A helical minibinder against a STAS/SEC14 domain-containing protein from Hymenobacter

The surface this binder covers runs across helices, a strand and adjoining loops of a STAS/SEC14 domain-containing protein from Hymenobacter. Aromatic rings lie among charged side chains there, so the site offers both nonpolar surface and partners for hydrogen bonds.

The target sequence, which may be one domain of the protein: MAMHSLFDSPHLTLWHDCTNQWLYVEWKGKQELEVIKESCTYVLQHVPLTGFTKVLNDSTQAVGNWTAASEWLGRDLFPRLSAVGFTHMAWVYAVDFNSRFSIDSTLRCATSLTIVTFDDLDAACTWLQHADELQPGVVHR

The starting binder, of 67 residues: MENLTKEEKLKFLKETKEHQLKAPESALEIIAKKVEEGKATKQQFENMKKNVESIKKAYEKAIKELE

In silico complex, binder last:
């Protein structure tokens, strides 16, 4: 299989997309500040992320209002991802509008990665496949 | 948004629509130039264009449902 599980929990699954050579992050179910911090902190400490530069951040199945996590995500987590080597994130919006609101709130805090949002997973993949060619510095951050 | 008034939700949606479209629209312009240069495909441009339109429609629908 081209997709290999790196981490799986009730709230979050990480995959190595071997065909595209990026990290695929799948958020699932209700998200809230403490769950997000615990999940992300565990991943940073225990999952080998070295070698990745691109992440497909799939929030389509995320629900709930986790706006309380926006500042921590944008100002603490994303810089740590950048320090690991990540440069580009394609962020696919949640279907749930409370979680969409939380994504938008996070992006107002984010400064460390080139992030572009999508409503469509195929469009996200297309952009991410060519992100180095698309001059990441021209997108507002 | 659960505790926001209808008016606060509308204000947030209208402001967020304008703000959050900047990066997707900029990416679309960049892809268009890459297609002209032979560095991206027309299909990649069309996918990005549909994505921008989808984001606009999602906000417009949410706004209409509250108005």
């Amino acid at each position: 299989m081209a997709m290999h599980s790196l981490f799986d929990s009730p709230h979050l699954t990480l995959w190595h997309d071997c065909t595209n050579q990026w990290l695929y992050v799948e958020w699932k179910g209700k998200q809230e500040l403490e769950v997000i911090k615990e999940s992300c902190t565990y991943v940073l400490q225990h999952v080998p992320l070295t070698g990745f530069t691109k992440v497909l951040n799939d929030s389509t199945q995320a629900v709930g209002n986790w706006t309380a996590a926006s500042e921590w995500l944008g100002r603490d987590l994303f810089p740590r991802l950048s320090a690991v080597g990540f440069t580009h994130m394609a962020w696919v919006y949640a279907v749930d509008f409370n979680s969409r609101f939380s994504i938008d709130s996070t992006l107002r805090c984010a400064t460390s990665l080139t992030i572009v949002t999508f409503d469509d997973l195929d469009a996200a993949c297309t952009w991410l496949q060519h992100a180095d060619e698309l001059q990441p510095g021209v997108v507002h951050r | 948004m659960e505790n926001l008034t209808k008016e606060e939700k509308l204000k947030f949606l209208k402001e967020t629509k304008e703000h959050q479209l900047k990066a997707p629209e900029s990416a679309l312009e960049i892809i268009a130039k890459k297609v002209e240069e032979g560095k991206a495909t027309k299909q990649q441009f069309e996918n990005m264009k549909k994505n921008v339109e989808s984001i606009k429609k999602a906000y417009e629908k949410a706004i209409k449902e509250l108005e």

The binder meets the target mainly through two helices. The first lies against target Phe101, Asp104 and Arg108, while the second runs from target Thr126 and Trp127 past Phe118 and Asp119 to Phe97. All structures and binding effects described here are computed rather than measured, and they may be mistaken. Each variant is made from, and compared with, the best design so far, called the working design.

1. Met48→Ile puts a branched side chain in the binder's second helix, where the methionine rests against target Trp127. Introduce this change and the prediction is no real shift in binding. The variant cannot be placed on the target with confidence, so the contacts of the isoleucine are unknown. The working design keeps Met48.

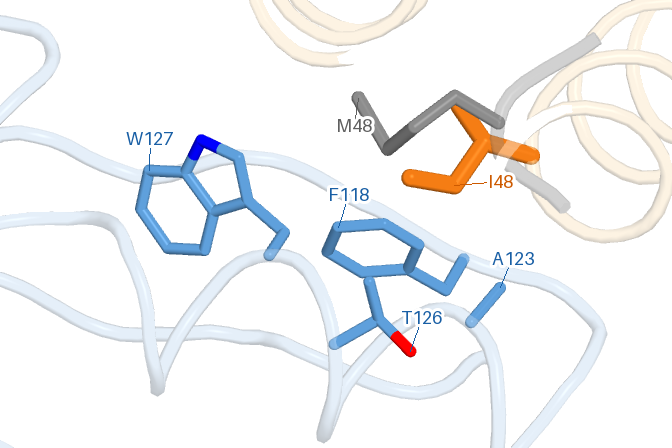
Binder Met48→Ile, with the old side chain in gray, the new one in orange, and target Phe118, Ala123, Thr126 and Trp127 in blue. Here and below, any dashes link polar atoms that lie close in one sampled model; the text follows the consensus of the predictions, so the two can differ.

2. His19→Leu replaces a polar ring in the binder's first helix that has no steady contact with the target. When it is introduced into the working design, predicted binding improves. The leucine has no steady contact either, but the backbone of binder Phe12 gains a hydrogen bond to target Arg108. Leucine favors helices more than histidine does, so the benefit may come indirectly, from a steadier helix. The change is carried forward.

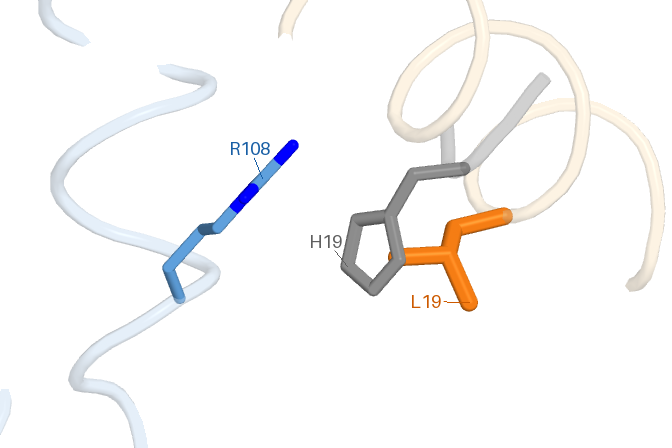
Binder His19→Leu, shown with target Arg108.

3. Phe12→Leu removes an aromatic ring from the binder's first helix. The phenylalanine lies against target Phe101, Asp104 and Arg108, with its backbone hydrogen-bonded to the arginine. This variant is predicted to bind worse and is dropped. No reliable bound arrangement emerges, but a plausible reading is that leucine, though hydrophobic, cannot replace the broad, flat face of the ring.

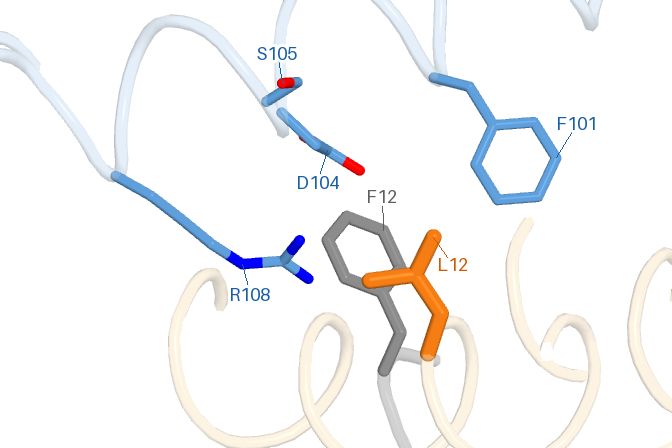
Binder Phe12→Leu, shown with target Phe101, Asp104, Ser105 and Arg108.

4. Ala58→Leu enlarges a residue of the binder's second helix that only grazes target Arg100. With this change applied, binding is expected to be greatly reduced, and Ala58 stays. The variant's position on the target is uncertain. A light contact need not mean spare room, and the leucine may hold the helix away from the surface.

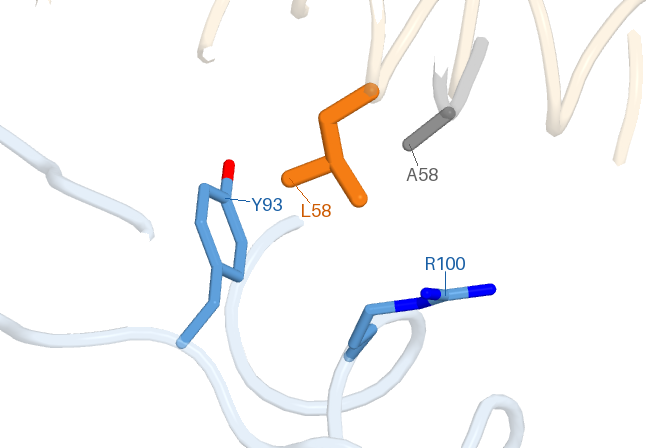
Binder Ala58→Leu, shown with target Tyr93 and Arg100.

5. Met48→Leu returns to the binder's second-helix methionine, which in the current working design touches target Ala123 and Thr126. Introduce leucine and what you get is a steep decline in predicted binding, so Met48 remains. There is no dependable model of the new contacts. Since isoleucine is about neutral, albeit in an earlier working design, the cause may be the particular shape of leucine more than branching as such.

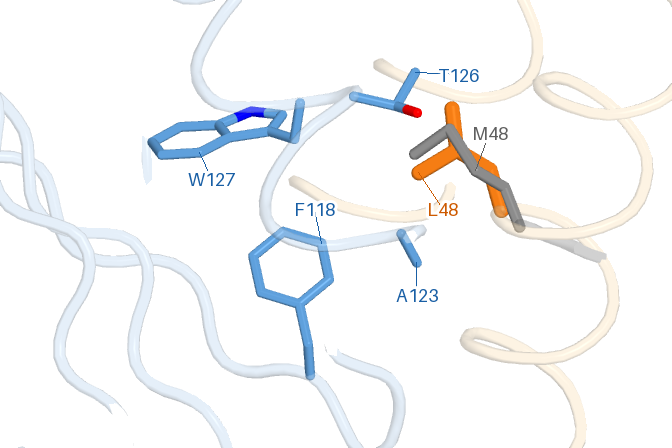
Binder Met48→Leu, shown with target Phe118, Ala123, Thr126 and Trp127.

6. Asn51→Gly removes a side chain from the binder's second helix. The asparagine sits against target Phe118 and Ala123 and hydrogen-bonds to the backbone of Asp119 and Asp120. When glycine is introduced, computed binding is severely weakened, and the change is discarded. The variant has no clear placement. Glycine cannot make side-chain hydrogen bonds and tends to loosen a helix, and either effect could contribute.

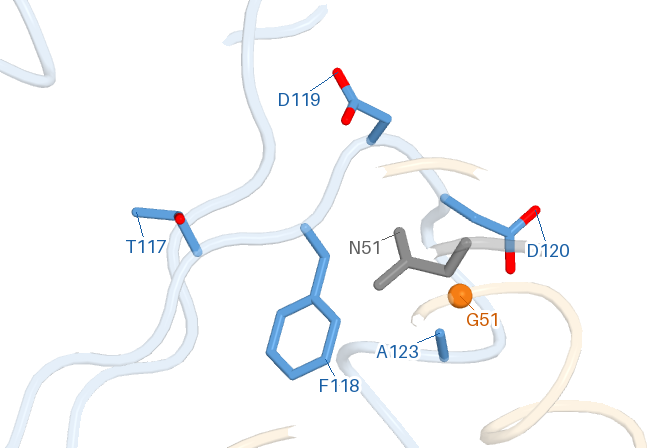
Binder Asn51→Gly, shown with target Thr117, Phe118, Asp119, Asp120 and Ala123.

7. Ile31→Met puts a longer, unbranched side chain in the binder's first helix, where isoleucine nestles against target Thr126 and His130. The variant binds worse in the prediction and is set aside. Its contacts cannot be assigned with confidence. Methionine is also nonpolar, so the loss may reflect a preference for the compact, less flexible shape of isoleucine.

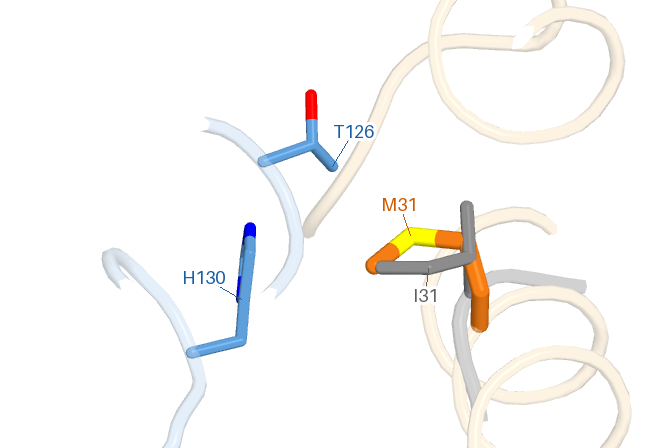
Binder Ile31→Met, shown with target Thr126 and His130.

8. Thr16→Ser takes a methyl group from the binder's first helix, at a residue that touches target Asp104 and hydrogen-bonds to Arg108. With this change applied, modelled binding is greatly enhanced. Serine keeps these interactions, and binder Leu19 now settles against target Arg108. Losing the methyl group while keeping the hydroxyl may let the helix sit more snugly around the arginine. Ser16 joins Leu19 in the working design.

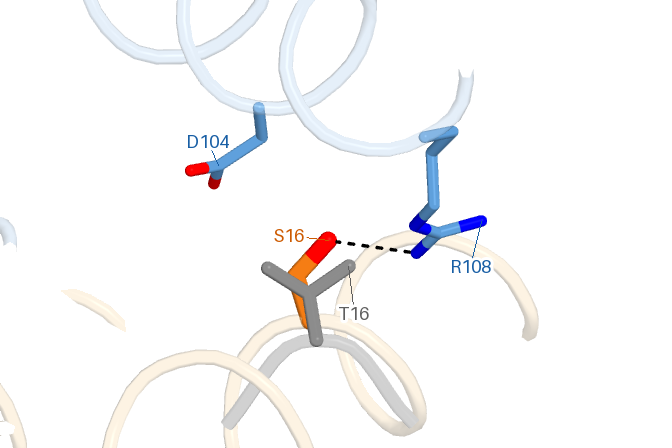
Binder Thr16→Ser, shown with target Asp104 and Arg108.

9. Ser26→Glu adds length and negative charge to a residue of the binder's first helix that just brushes target Gln135. Introduce it and there is no appreciable shift in predicted binding. The glutamate finds no steady partner on the target, although binder Met48 picks up contact with target Trp127. Position 26 probably faces mostly solvent, where a charge is easily accommodated. Ser26 is retained.

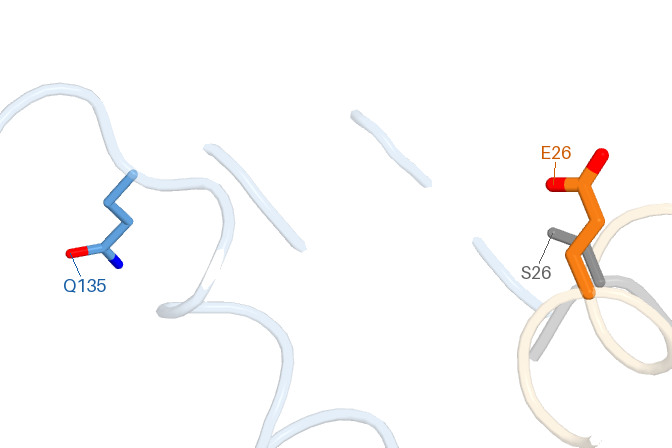
Binder Ser26→Glu, shown with target Gln135.

10. Phe12→Arg puts a positive charge in place of the binder's first-helix ring, which now contacts target Phe101, Asp104, Ser105 and Arg108. When arginine is introduced, predicted binding is sharply weakened, and Phe12 stays. The complex is too uncertain to show new contacts. Although target Asp104 offers an opposite charge, Arg108 could repel the newcomer, and, as with leucine, the loss of aromatic packing is a likely cost.

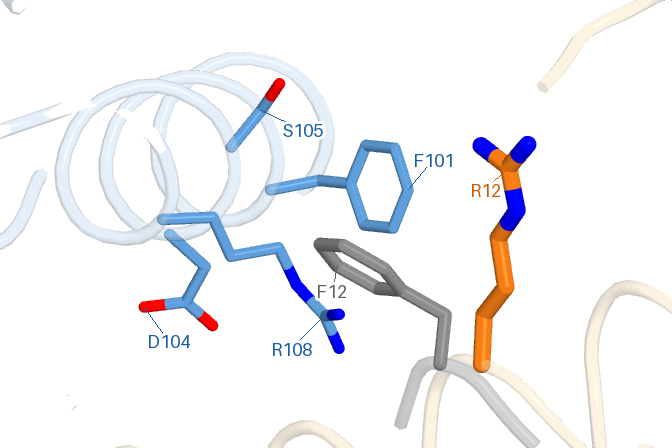
Binder Phe12→Arg, shown with target Phe101, Asp104, Ser105 and Arg108.

11. Ser16→Gln lengthens the binder's first-helix residue that touches target Asp104 and hydrogen-bonds to Arg108. This variant is predicted to bind far worse and is dropped. Glutamine makes the same kinds of contact with the same partners, but binder Leu19 loses its hold on target Arg108. Taken with the threonine comparison, this suggests that extra bulk at position 16 interferes with neighboring packing even when the hydrogen bond survives.

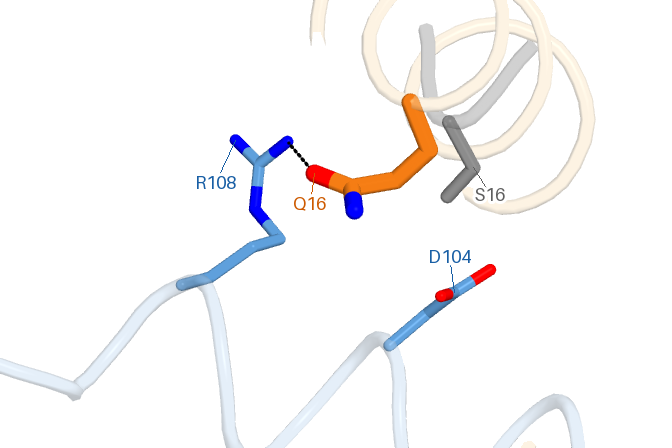
Binder Ser16→Gln, shown with target Asp104 and Arg108.

12. Ile31→Asn places a polar amide where the binder's first helix meets target Thr126 and His130. With this change applied, binding is expected to fall steeply, and Ile31 is kept. No trustworthy bound structure is obtained. Asparagine gives up both the shape and the nonpolar character of isoleucine, which may explain why it costs more than methionine does.

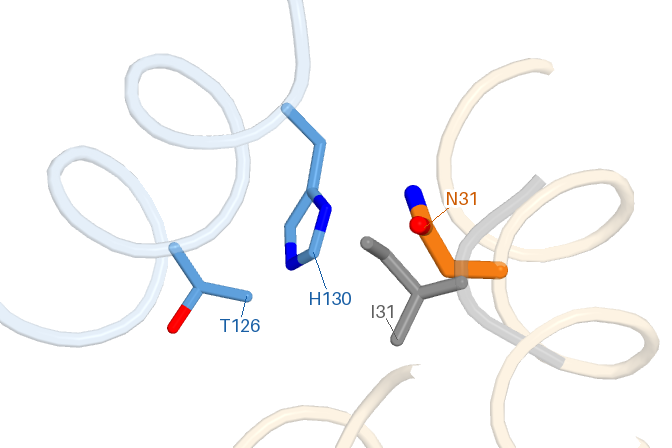
Binder Ile31→Asn, with the variant laid onto the earlier design's pose beside target Thr126 and His130.

13. Met1→His alters the binder's first residue, which lies in a loop and makes only glancing contact with target Asn65. Introduce histidine and computed binding stays about where it was. The ring rests more fully against Asn65, and binder Met48 gains contact with target Trp127. A contact at a presumably mobile chain end may be worth little. The change is not carried forward.

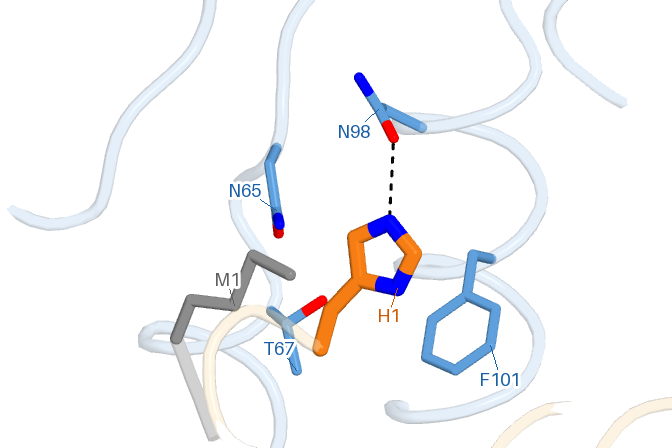
Binder Met1→His, with the old binder laid onto the new pose beside target Asn65, Thr67, Asn98 and Phe101.

14. Asn51→Tyr brings a large ring to the binder's second helix, where asparagine touches target Phe118 and Ala123 and bonds to the backbone of Asp119 and Asp120. When tyrosine is introduced, predicted binding is greatly weakened, and the variant is discarded. Its placement is unresolved. The ring is probably too bulky for a site so near the target's main chain, and its hydroxyl would lie well beyond the position of the amide.

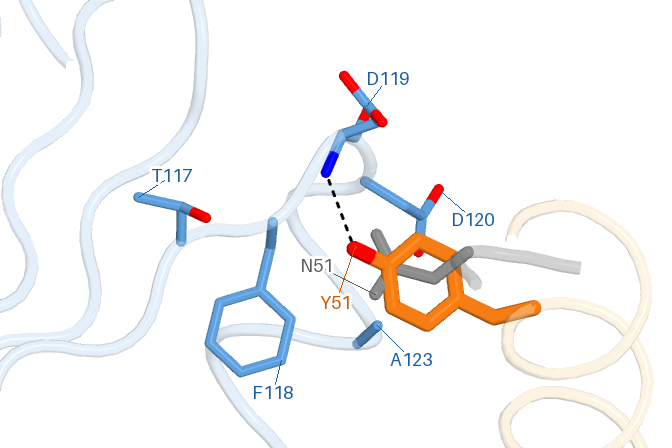
Binder Asn51→Tyr, shown with target Thr117, Phe118, Asp119, Asp120 and Ala123.

15. Ala40→Ser adds a hydroxyl in the loop between the binder's helices, where alanine scarcely reaches target His130. The variant shows neither gain nor loss in predicted binding. Serine does form a hydrogen bond to His130, but that bond may merely replace those each partner would make with water. The working design keeps Ala40.

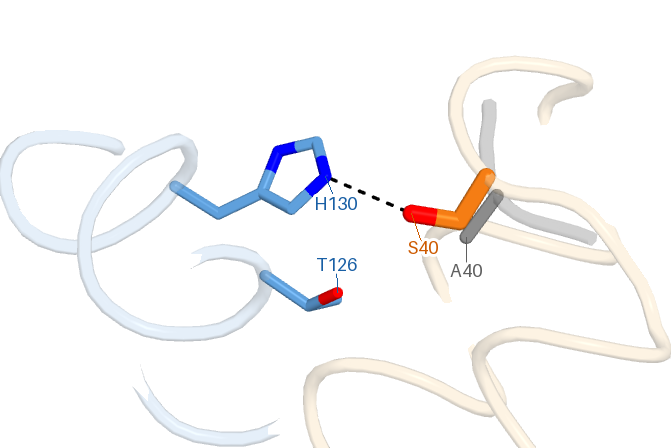
Binder Ala40→Ser, shown with target Thr126 and His130.

16. Asn51→Ser shortens the binder's second-helix residue that lies against target Phe118 and Ala123 and bonds to the backbone of Asp119 and Asp120. With this change applied, binding is predicted to be greatly enhanced. Serine retains only the hydrogen bond to the Asp119 backbone, but binder Met48 gains contact with target Trp127, and binder Ile55 with target Tyr93. A small polar residue may let the helix settle closer while preserving an anchor that glycine cannot offer. Ser51 enters the working design.

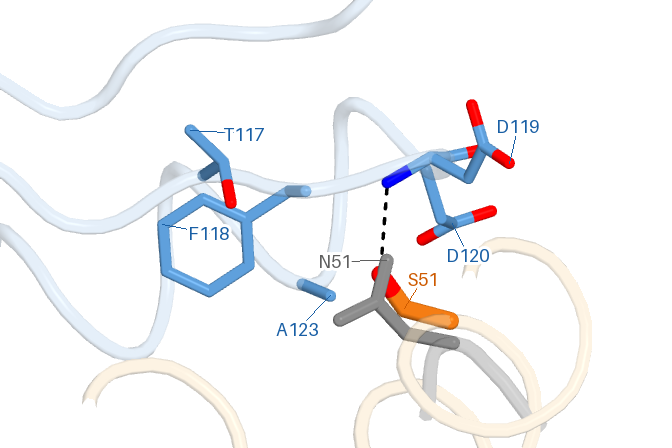
Binder Asn51→Ser, shown with target Thr117, Phe118, Asp119, Asp120 and Ala123.

17. Leu4→Phe puts an aromatic ring in the binder's opening loop, where leucine leans on target Phe101. Introduce it and what you get is essentially no shift in predicted binding. The new ring makes no steady contact with the target, which suggests that the leucine's contact contributes little. Leu4 is retained.

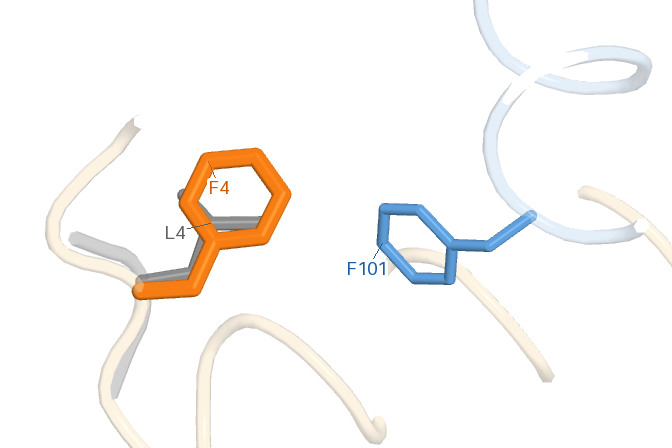
Binder Leu4→Phe, shown with target Phe101.

The best design overall is that of variant 16, which carries Thr16→Ser/His19→Leu/Asn51→Ser. It is predicted to bind far better than the starting design, and its interface is modelled with confidence.

Its sequence: MENLTKEEKLKFLKESKELQLKAPESALEIIAKKVEEGKATKQQFENMKKSVESIKKAYEKAIKELE

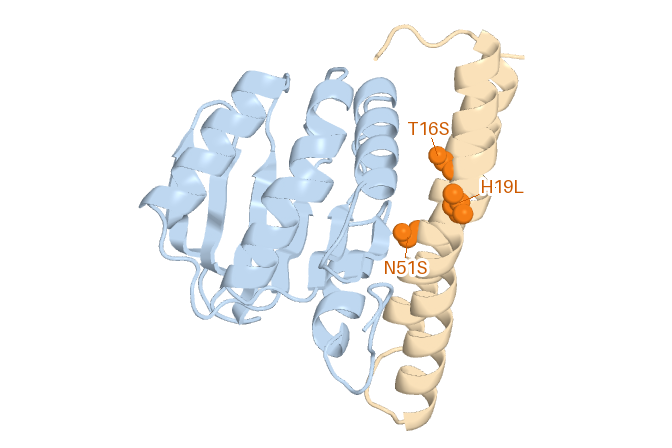
The whole final complex, with the target in pale blue, the binder in pale orange, and the side chains that differ from the start as orange spheres.

Against the target helix bearing Phe101, Asp104 and Arg108, the predictions favor an aromatic ring at binder position 12, a small hydroxyl side chain at 16 and leucine at 19. All of these meet target Arg108, which also forms a salt bridge with binder Glu15. Farther along, isoleucine at binder position 31 suits target Thr126 and His130 better than methionine or asparagine does.

On the binder's second helix, the predictions favor serine at 51, bonded to the backbone of target Asp119, and a small residue at 58. Methionine at 48 covers target Phe118, Ala123, Thr126 and Trp127, and isoleucine appears tolerated at that position in the starting design. Binder Ser54 and Ile55 also engage target Asp119, and binder Tyr59 bonds to target Tyr93 and Asp104, though no variant tests these residues.

The predictions argue against added bulk at binder positions 16, 51 and 58, glycine at 51, leucine at 48 and loss of the ring at 12. The changes tried at 1, 4, 26 and 40 make little difference, even when they add a contact. The largest predicted gains come from trimming a polar side chain so that it keeps a hydrogen bond while its nonpolar neighbors reach more of the target.